Designing a minibinder for the bacterial regulatory protein ArsR

Target sequence: MKEDAYEMYASIFKALAHPKRIMIVELLSKYGELCVCSIAQKLNIDQPSVSKHLNILKNAGIVRSEKKGLTVNYKLQTPCILNSLKCAANIIKEDLKGKFSLSTEIDFEIDEQKIREGD

Starting binder sequence: SPSLSPEQLASFAGIYGLVAIVSAADGGDERDVRELARLMRERAREAIRVAREQGMDVRELRRALREFVRLADAIVEELLRRQRAAAS

Computed backbone of the complex, before any changes:
């Protein structure tokens, strides 16, 4: 059970283990959906590379494609994908603490409550 | 042009840092690991900047993000050191 869950979440993080792939997730969070051409332009990389990255993210279930007329747009698989990534991160964090004797004070969960209180 | 909220920027800083750590632990490409860590630091700074621009009190956010970044950077450097030692 725990190893199977780690393998599933490790698969997601392997798909994110490239700076450009997380940047694509950022762009999709920011703009909602984008085609390959727009992503390539915003990241200043070629379209074949973007397509390869998107296929990796799609195969991991992080993004999905949607045909709109003659173009293919990409969007995050669900609007709350960041929350799912935070949950997966906490599971991996606990595993790393056991392997590397890391401090329990490492907080990968951003304190959204403090941000709201500062309003 | 749309922009990410301070909460989203802080979340991405966390994601970049965690992925850098996991990638370093898995023997990932050092250049990619260092770029992930750089993006973590950049998004943490941006979260604080945008929060300040929105009139938020950023003292606790800044402290929390600085602590997270400091610890994540230390973990990444130690894991990269172990990776180099194992390769030699």
């Amino acid at each position: 059970m725990k190893e199977d869950a780690y393998e599933m979440y490790a698969s997601i993080f392997k798909a994110l283990a490239h700076p450009k792939r997380i940047m694509i997730v950022e762009l999709l969070s920011k703009y909602g959906e984008l085609c390959v051409c727009s992503i390539a332009q915003k990241l200043n990389i070629d379209q074949p590379s973007v397509s390869k990255h998107l296929n990796i993210l799609k195969n991991a279930g992080i993004v999905r494609s949607e045909k709109k007329g003659l173009t293919v747009n990409y969007k995050l698989q669900t609007p709350c994908i960041l929350n799912s990534l935070k949950c997966a991160a906490n599971i991996i964090k606990e595993d790393l603490k056991g392997k590397f004797s890391l401090s329990t004070e490492i907080d990968f969960e951003i304190d959204e409550q403090k941000i709201r209180e500062g309003d | 042009s749309p922009s990410l909220s301070p909460e989203q920027l802080a979340s991405f800083a966390g994601i970049y840092g965690l992925v850098a750590i996991v990638s370093a632990a898995d023997g990932g490409d050092e250049r990619d690991v260092r770029e992930l860590a750089r993006l973590m630091r950049e998004r943490a700074r941006e979260a604080i900047r945008v929060a300040r621009e929105q009139g938020m009190d950023v003292r606790e956010l800044r402290r929390a993000l600085r602590e997270f970044v400091r610890l994540a950077d230390a973990i990444v450097e130690e894991l990269l050191r172990r990776q180099r030692a194992a390769a030699s």

All structures and binding effects described here are computed predictions, and none comes from a measurement.

Is the Leu4Gln design predicted to bind more strongly or more weakly than the reference, meaning the best design so far, here the starting binder?

Result: More weakly. Leu4, in the binder's opening loop, rests against the target's Ser29 and Lys30. Glutamine keeps Lys30 and hydrogen-bonds to the target's Glu26, but leaves Ser29, and the binder shifts. The new bond apparently does not repay the lost hydrophobic packing.

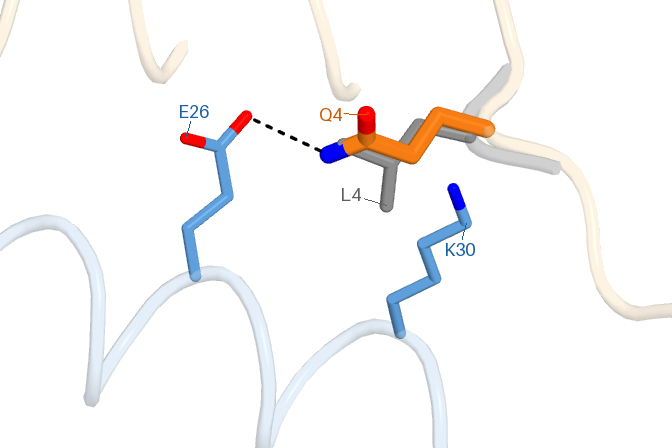
Leu4Gln near the target's Glu26 and Lys30, with the old side chain gray, the new one orange and target residues blue. Here and below, any dashes link polar atoms that lie close in one sampled model; the text goes by what most predictions agree on, which may be fewer bonds.

By the best estimate, does Val19Ala strengthen, weaken or preserve binding?

Result: It strengthens it, by this estimate. Val19, in the binder's first helix, touches the target's Phe13, Leu16, Ala17 and Ile22, while alanine reaches only Leu16. The binder settles differently, bringing its Val22 and Asp26 to the target's Lys14, the aspartate in a salt bridge. The smaller side chain probably makes room for this seating. This design becomes the reference.

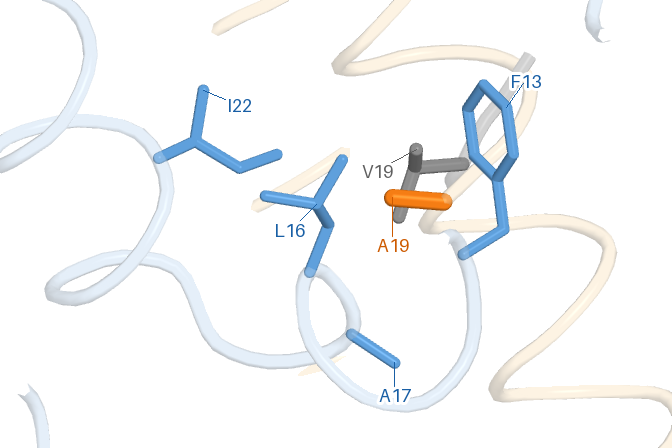
Val19Ala beside the target's Phe13, Leu16, Ala17 and Ile22.

Is the combination of Ser11Asp, Phe68Lys, Ala72Val and Ala74Arg a predicted upgrade?

Result: Yes, an upgrade. In the first helix, Ser11 only grazes the target's Lys86, whereas the negatively charged aspartate forms a salt bridge with it. In the third helix, position 68 lets go of the target's Lys93, position 74 trades the target's Leu102 for Phe108, and position 72 makes no lasting contact either way. The salt bridge is a plausible contributor, though no mutation is tested alone. All four carry forward.

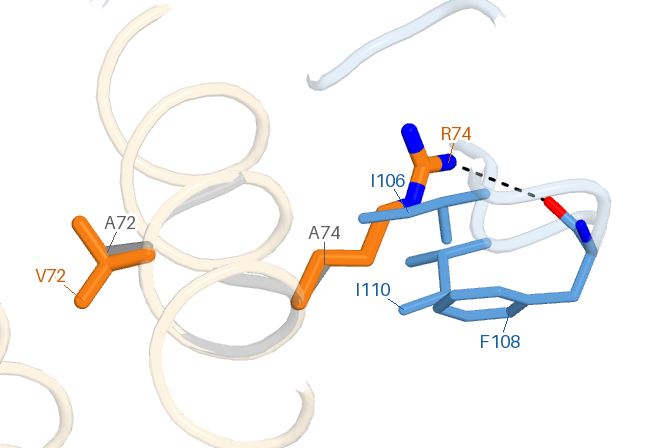
Ala74Arg and Ala72Val with the target's Ile106, Phe108 and Ile110.

With Phe12Met, Leu39Val, Arg43Lys and Arg70Val, is the binder predicted to be stronger or weaker than the reference?

Result: Much weaker. No reliable bound arrangement emerges, so only the old contacts offer clues. The binder's Phe12 lies across the target's Ile22, Val25, Glu26, Ser29 and Leu82, a patch suited to a broad ring. In the second helix, Leu39 meets the target's Pro19 and Met23, and Arg43 pairs with its Glu26, while the binder's Arg70 is peripheral. Disturbing several supports at once may be too much.

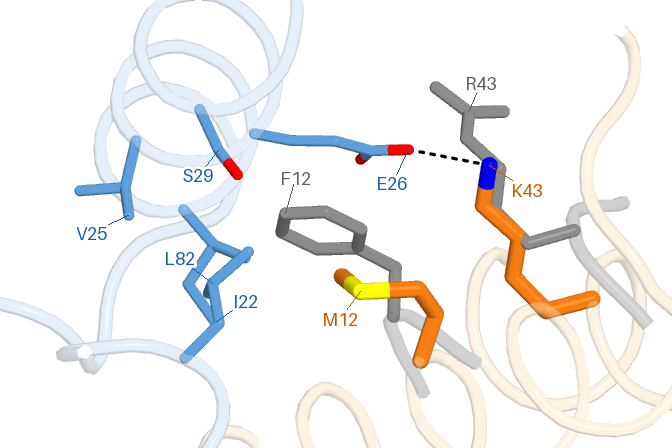
Phe12Met and Arg43Lys with the target's Ile22, Val25, Glu26, Ser29 and Leu82.

What are Asp32Gly, Arg66Asn and Arg82Leu together expected to do to binding?

Result: Weaken it, by this estimate. Glycine at binder position 32 gives up most of the contact with the target's Pro19, and Leu82 loses arginine's hold on the target's Phe100. Asn66 exchanges a salt bridge with the target's Asp119 for hydrogen bonds to Glu109 and the backbone of Ile110. The binder shifts, and its new contacts seem not to cover the losses.

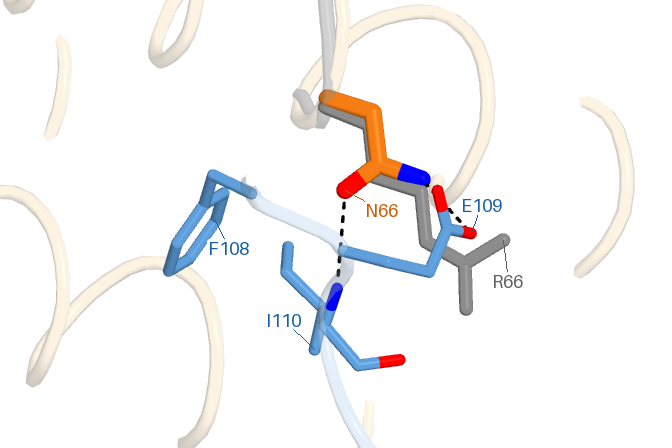
Arg66Asn near the target's Phe108, Glu109 and Ile110.

Is Arg70Glu an upgrade in the predictions?

Result: No, more of a sidegrade. Arg70, in the binder's third helix, only brushes the target's Asp111 and Glu112, and glutamate makes no lasting contact. Reversing a charge probably matters little when it is so loosely engaged. The reference stays.

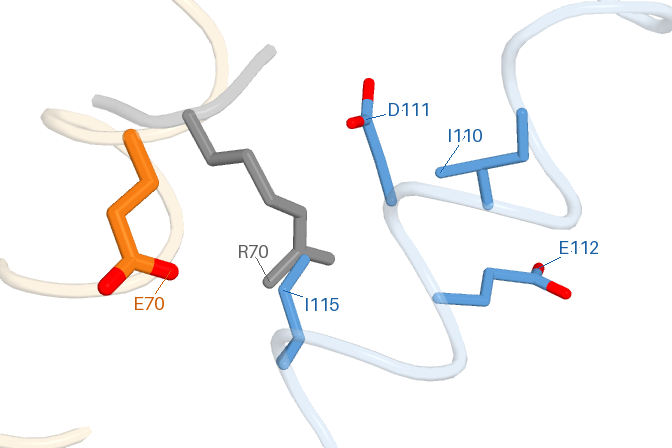
Arg70Glu near the target's Ile110, Asp111, Glu112 and Ile115.

Is the Asp32Asn design a stronger or weaker binder in the model?

Result: Neither, about on par with the reference, which stays. Both side chains, in the binder's second helix, lie against the target's Pro19. They are nearly the same shape, which suggests that this contact does not need the charge.

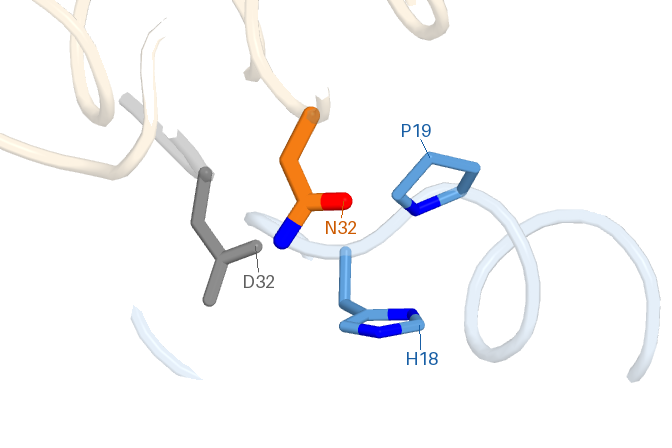
Asp32Asn beside the target's His18 and Pro19.

Would Leu18Ala, Ser23Ala and Leu36Met be expected to strengthen, weaken or preserve binding?

Result: Strengthen it greatly, by this estimate. In the second helix, Met36 keeps leucine's contacts with the target's Ala17 and Pro19 and extends to His18 and Ile22, as a long, flexible side chain can. In the first, Ala18 releases the target's Ile92 but keeps Phe13 and Ala89, and position 23 still only skims the target's Ala17. The binder's Val22 now meets the target's Ala10, and its Val72 meets Lys93. Less bulk in one place and more reach in another may improve the fit, but the credit cannot be divided. This design is the new reference.

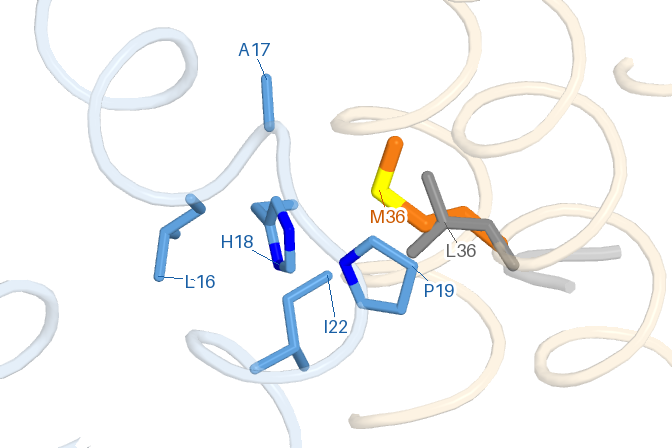
Leu36Met with the target's Leu16, Ala17, His18, Pro19 and Ile22.

Do Leu4Ile, Arg43Phe and Leu65Val make a predicted upgrade?

Result: No, a severe downgrade, with no dependable placement on the target. Phenylalanine cannot replace Arg43's salt bridge to the target's Glu26, and isoleucine changes the shape presented to the target's Ser29 and Lys30. The binder's Leu65 has no lasting target contact, so any effect there is presumably indirect.

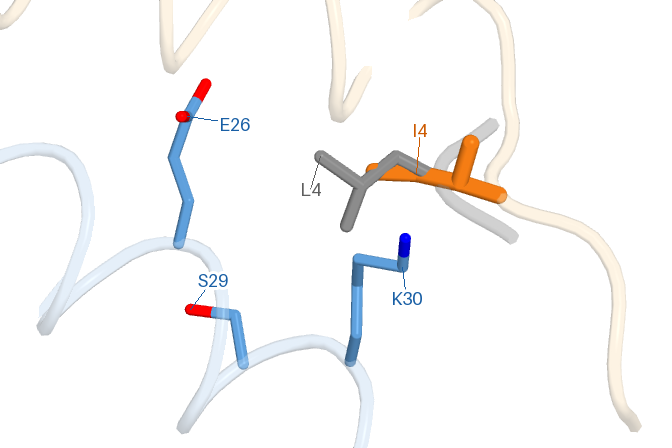
Leu4Ile near the target's Glu26, Ser29 and Lys30.

Do Ser3Thr, Leu71Ile and Ile75Val give a stronger or weaker predicted binder?

Result: Weaker. Binder position 3 hardly touches the target's Lys30 before or after. In the third helix, Ile71 loses leucine's contact with the target's Lys97, and the shorter Val75 keeps the target's Leu96 but misses Phe100. These positions appear to need their original reach.

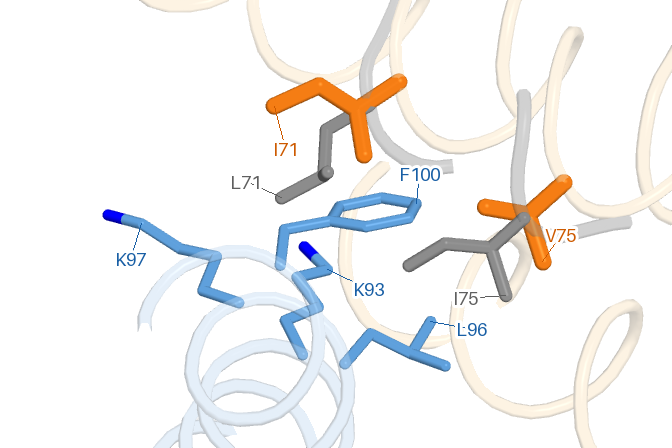
Ile75Val and Leu71Ile facing the target's Lys93, Leu96, Lys97 and Phe100.

What is the best estimate for binding with Ala18Phe, Asp26Ser and Val69Glu?

Result: It weakens, by this estimate. Phe18 adds a contact with the target's Lys93, but Ser26 gives up the salt bridge to the target's Lys14, and Glu69 leaves the target's hydrophobic Ile115. The binder's Ile15, Ala19 and Val22 each lose a contact too, as if the ring props the first helix away.

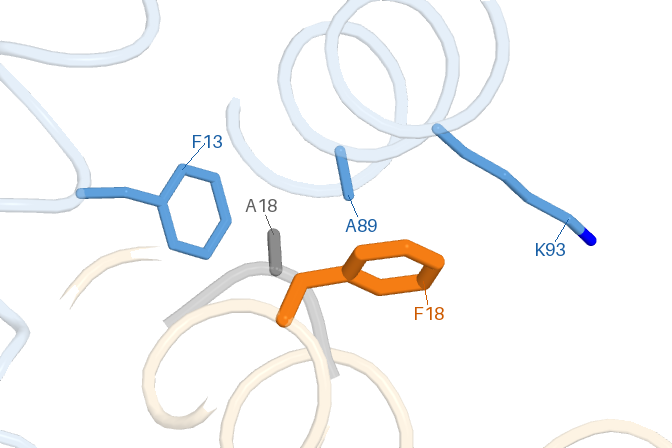
Ala18Phe with the target's Phe13, Ala89 and Lys93.

Are Ile15Phe, Tyr16Phe and Ala19Trp modelled as an upgrade?

Result: No, a large downgrade. Trp19 touches a wide stretch of the target, including Phe13, Leu16, Ala17 and Ile92, and hydrogen-bonds to the Phe13 backbone. However, Phe15 loses isoleucine's contact with that same Phe13, and Phe16 lacks the hydroxyl that bonded to the target's Glu26. The binder's Phe12 also leaves the target's Leu82. Crowding is a likely cause, consistent with alanine outperforming valine at position 19.

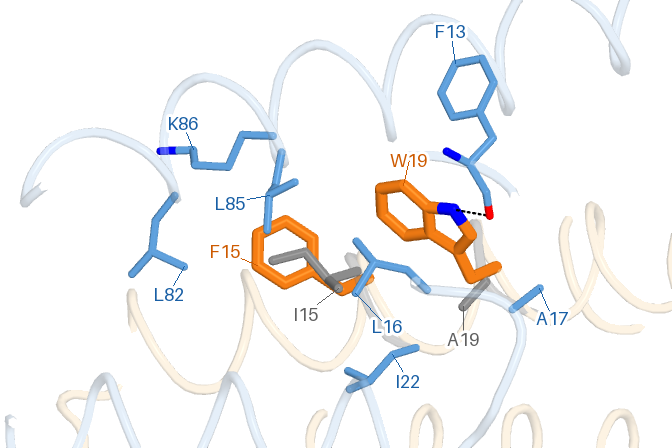
Ala19Trp and Ile15Phe among the target's Phe13, Leu16, Ala17, Ile22, Leu85 and Lys86.

Is a design with Ala18Ile, Arg43Met, Arg66Leu and Arg82Tyr predicted to be stronger or weaker than the reference?

Result: Weaker. Ile18 adds contacts with the target's Ile92 and Lys93, and Leu66 preserves one with its Ile115. Met43 still touches the target's Glu26 but has no charge to pair with it, and Tyr82 loses the target's Phe100. The binder's Tyr16 also stops packing against Glu26, so a loosened grip on that glutamate may contribute.

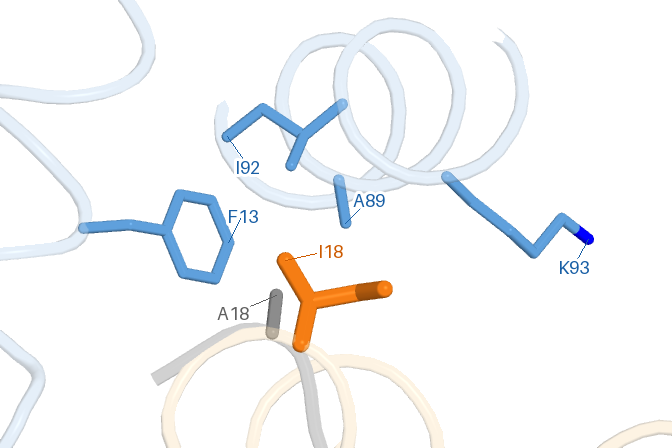
Ala18Ile with the target's Phe13, Ala89, Ile92 and Lys93.

Are Asp11Glu, Ala23Val, Leu71Met and Glu78Leu expected to strengthen, weaken or preserve binding?

Result: Weaken it sharply, by this estimate. Glu11 retains the salt bridge to the target's Lys86, and Val23 now presses on the target's Ala17. The binder shifts, with Met71 off the target's Lys97 and Leu78 off its Phe100. Valine may act as a wedge, though the third-helix losses could matter as much.

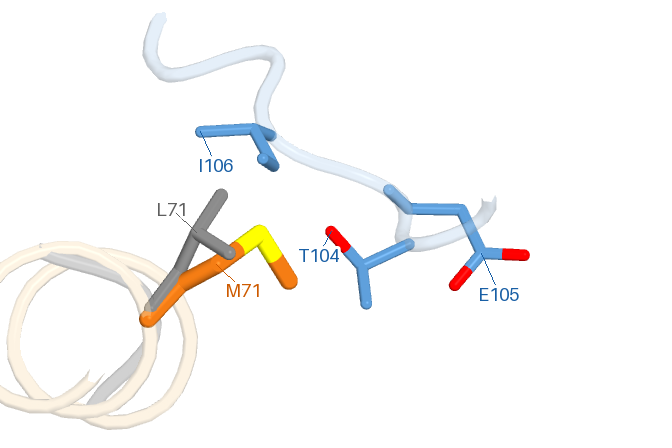
Leu71Met with the target's Thr104, Glu105 and Ile106.

Does Arg74Glu count as a predicted upgrade?

Result: No, another sidegrade, and the reference stays. By now the binder's Arg74 only grazes the target's Ser103, Thr104, Asp107 and Ile110. Glutamate makes no lasting contact, so this position seems to contribute little.

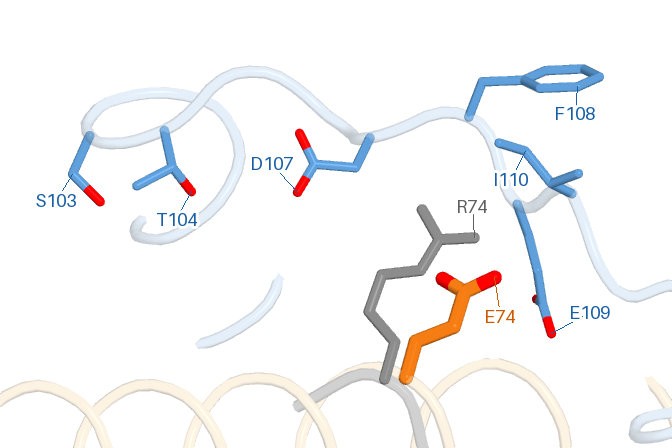
Arg74Glu near the target's Ser103, Thr104, Asp107 and Ile110.

With Ala18Gln, Ile21Trp, Arg66Met and Arg74Asn, is the modelled binder stronger or weaker?

Result: Weaker. Gln18 adds a contact with the target's Ile92, and Trp21 leans on the target's Lys93 and Leu96, which isoleucine only brushed. Meanwhile the binder's Val22 loses the target's Ala10 and Lys14, and its Ile15 loses Phe13. Met66 leaves the target's Ile115, and Asn74 remains marginal. Added bulk again appears to unseat the first helix.

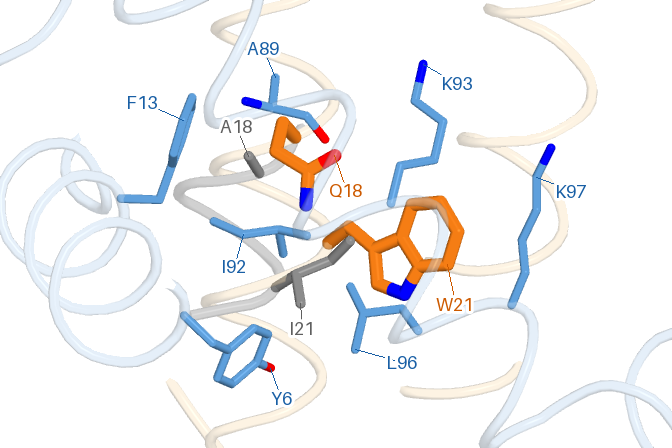
Ala18Gln and Ile21Trp with the target's Phe13, Ala89, Ile92, Lys93 and Leu96.

What effect on binding is expected from Tyr16Asn, Ala23Leu and Ile75Met?

Result: A large weakening, by this estimate. Asn16 still hydrogen-bonds to the target's Glu26 but lacks the ring that packed against it, and the binder's Phe12 loses the target's Ile22. Leu23 pushes against the target's Ala17, while Met75 keeps the target's Leu96 and Phe100 and adds Lys97. The missing ring or extra bulk at position 23 could be responsible, and the contacts do not settle which.

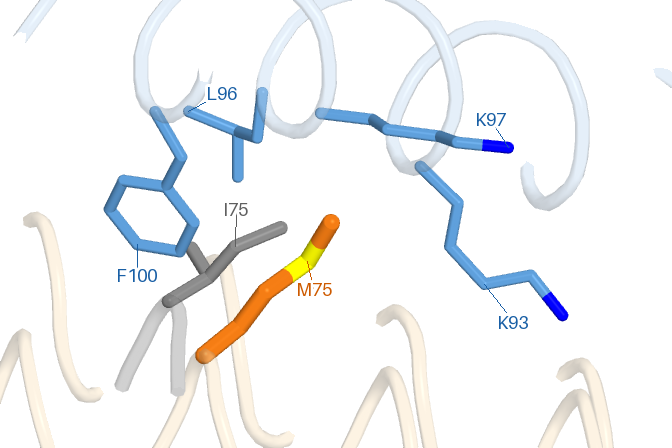
Ile75Met facing the target's Lys93, Leu96, Lys97 and Phe100.

The best design overall carries Ser11Asp, Leu18Ala, Val19Ala, Ser23Ala, Leu36Met, Phe68Lys, Ala72Val and Ala74Arg. It is predicted to bind far better than the starting binder, with a confidently modelled interface.

Final binder sequence: SPSLSPEQLADFAGIYGAAAIVAAADGGDERDVREMARLMRERAREAIRVAREQGMDVRELRRALREKVRLVDRIVEELLRRQRAAAS

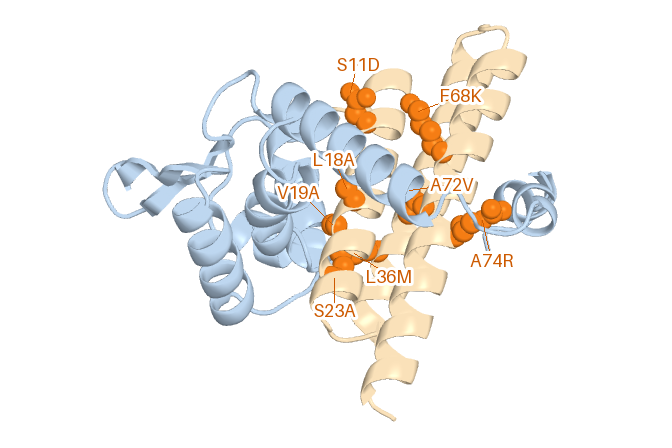
The final complex, with the target pale blue, the binder pale orange and side chains that differ from the start as orange spheres.

What does this target want from a binder? The predictions favor a first helix with small side chains at 18, 19 and 23, facing the target's Phe13, Leu16, Ala17 and Ala89, although only position 19 is tested alone. Beside them, they favor aromatic Phe12 and Tyr16 over the target's Ile22 and Glu26, and hydrophobic Leu4, Ile15 and Val22. The favored design also places flexible Met36 along the target's Ala17 to Ile22, and Leu71, Ile75, Glu78, Leu79 and Arg82 against its Leu96, Lys97 and Phe100.

The predictions also favor matched charges, with the binder's Asp11 at the target's Lys86, Asp26 at Lys14 and Arg43 at Glu26. Binder positions 32, 70 and 74 tolerate the charge changes tried. The things to avoid, judging mostly from grouped mutations, are enlarging the small first-helix residues, replacing Phe12, Tyr16 or Arg43, and giving up contact with the target's Phe100. A side chain that touches more of the target can still belong to a weaker predicted binder, especially when its neighbors lose their hold.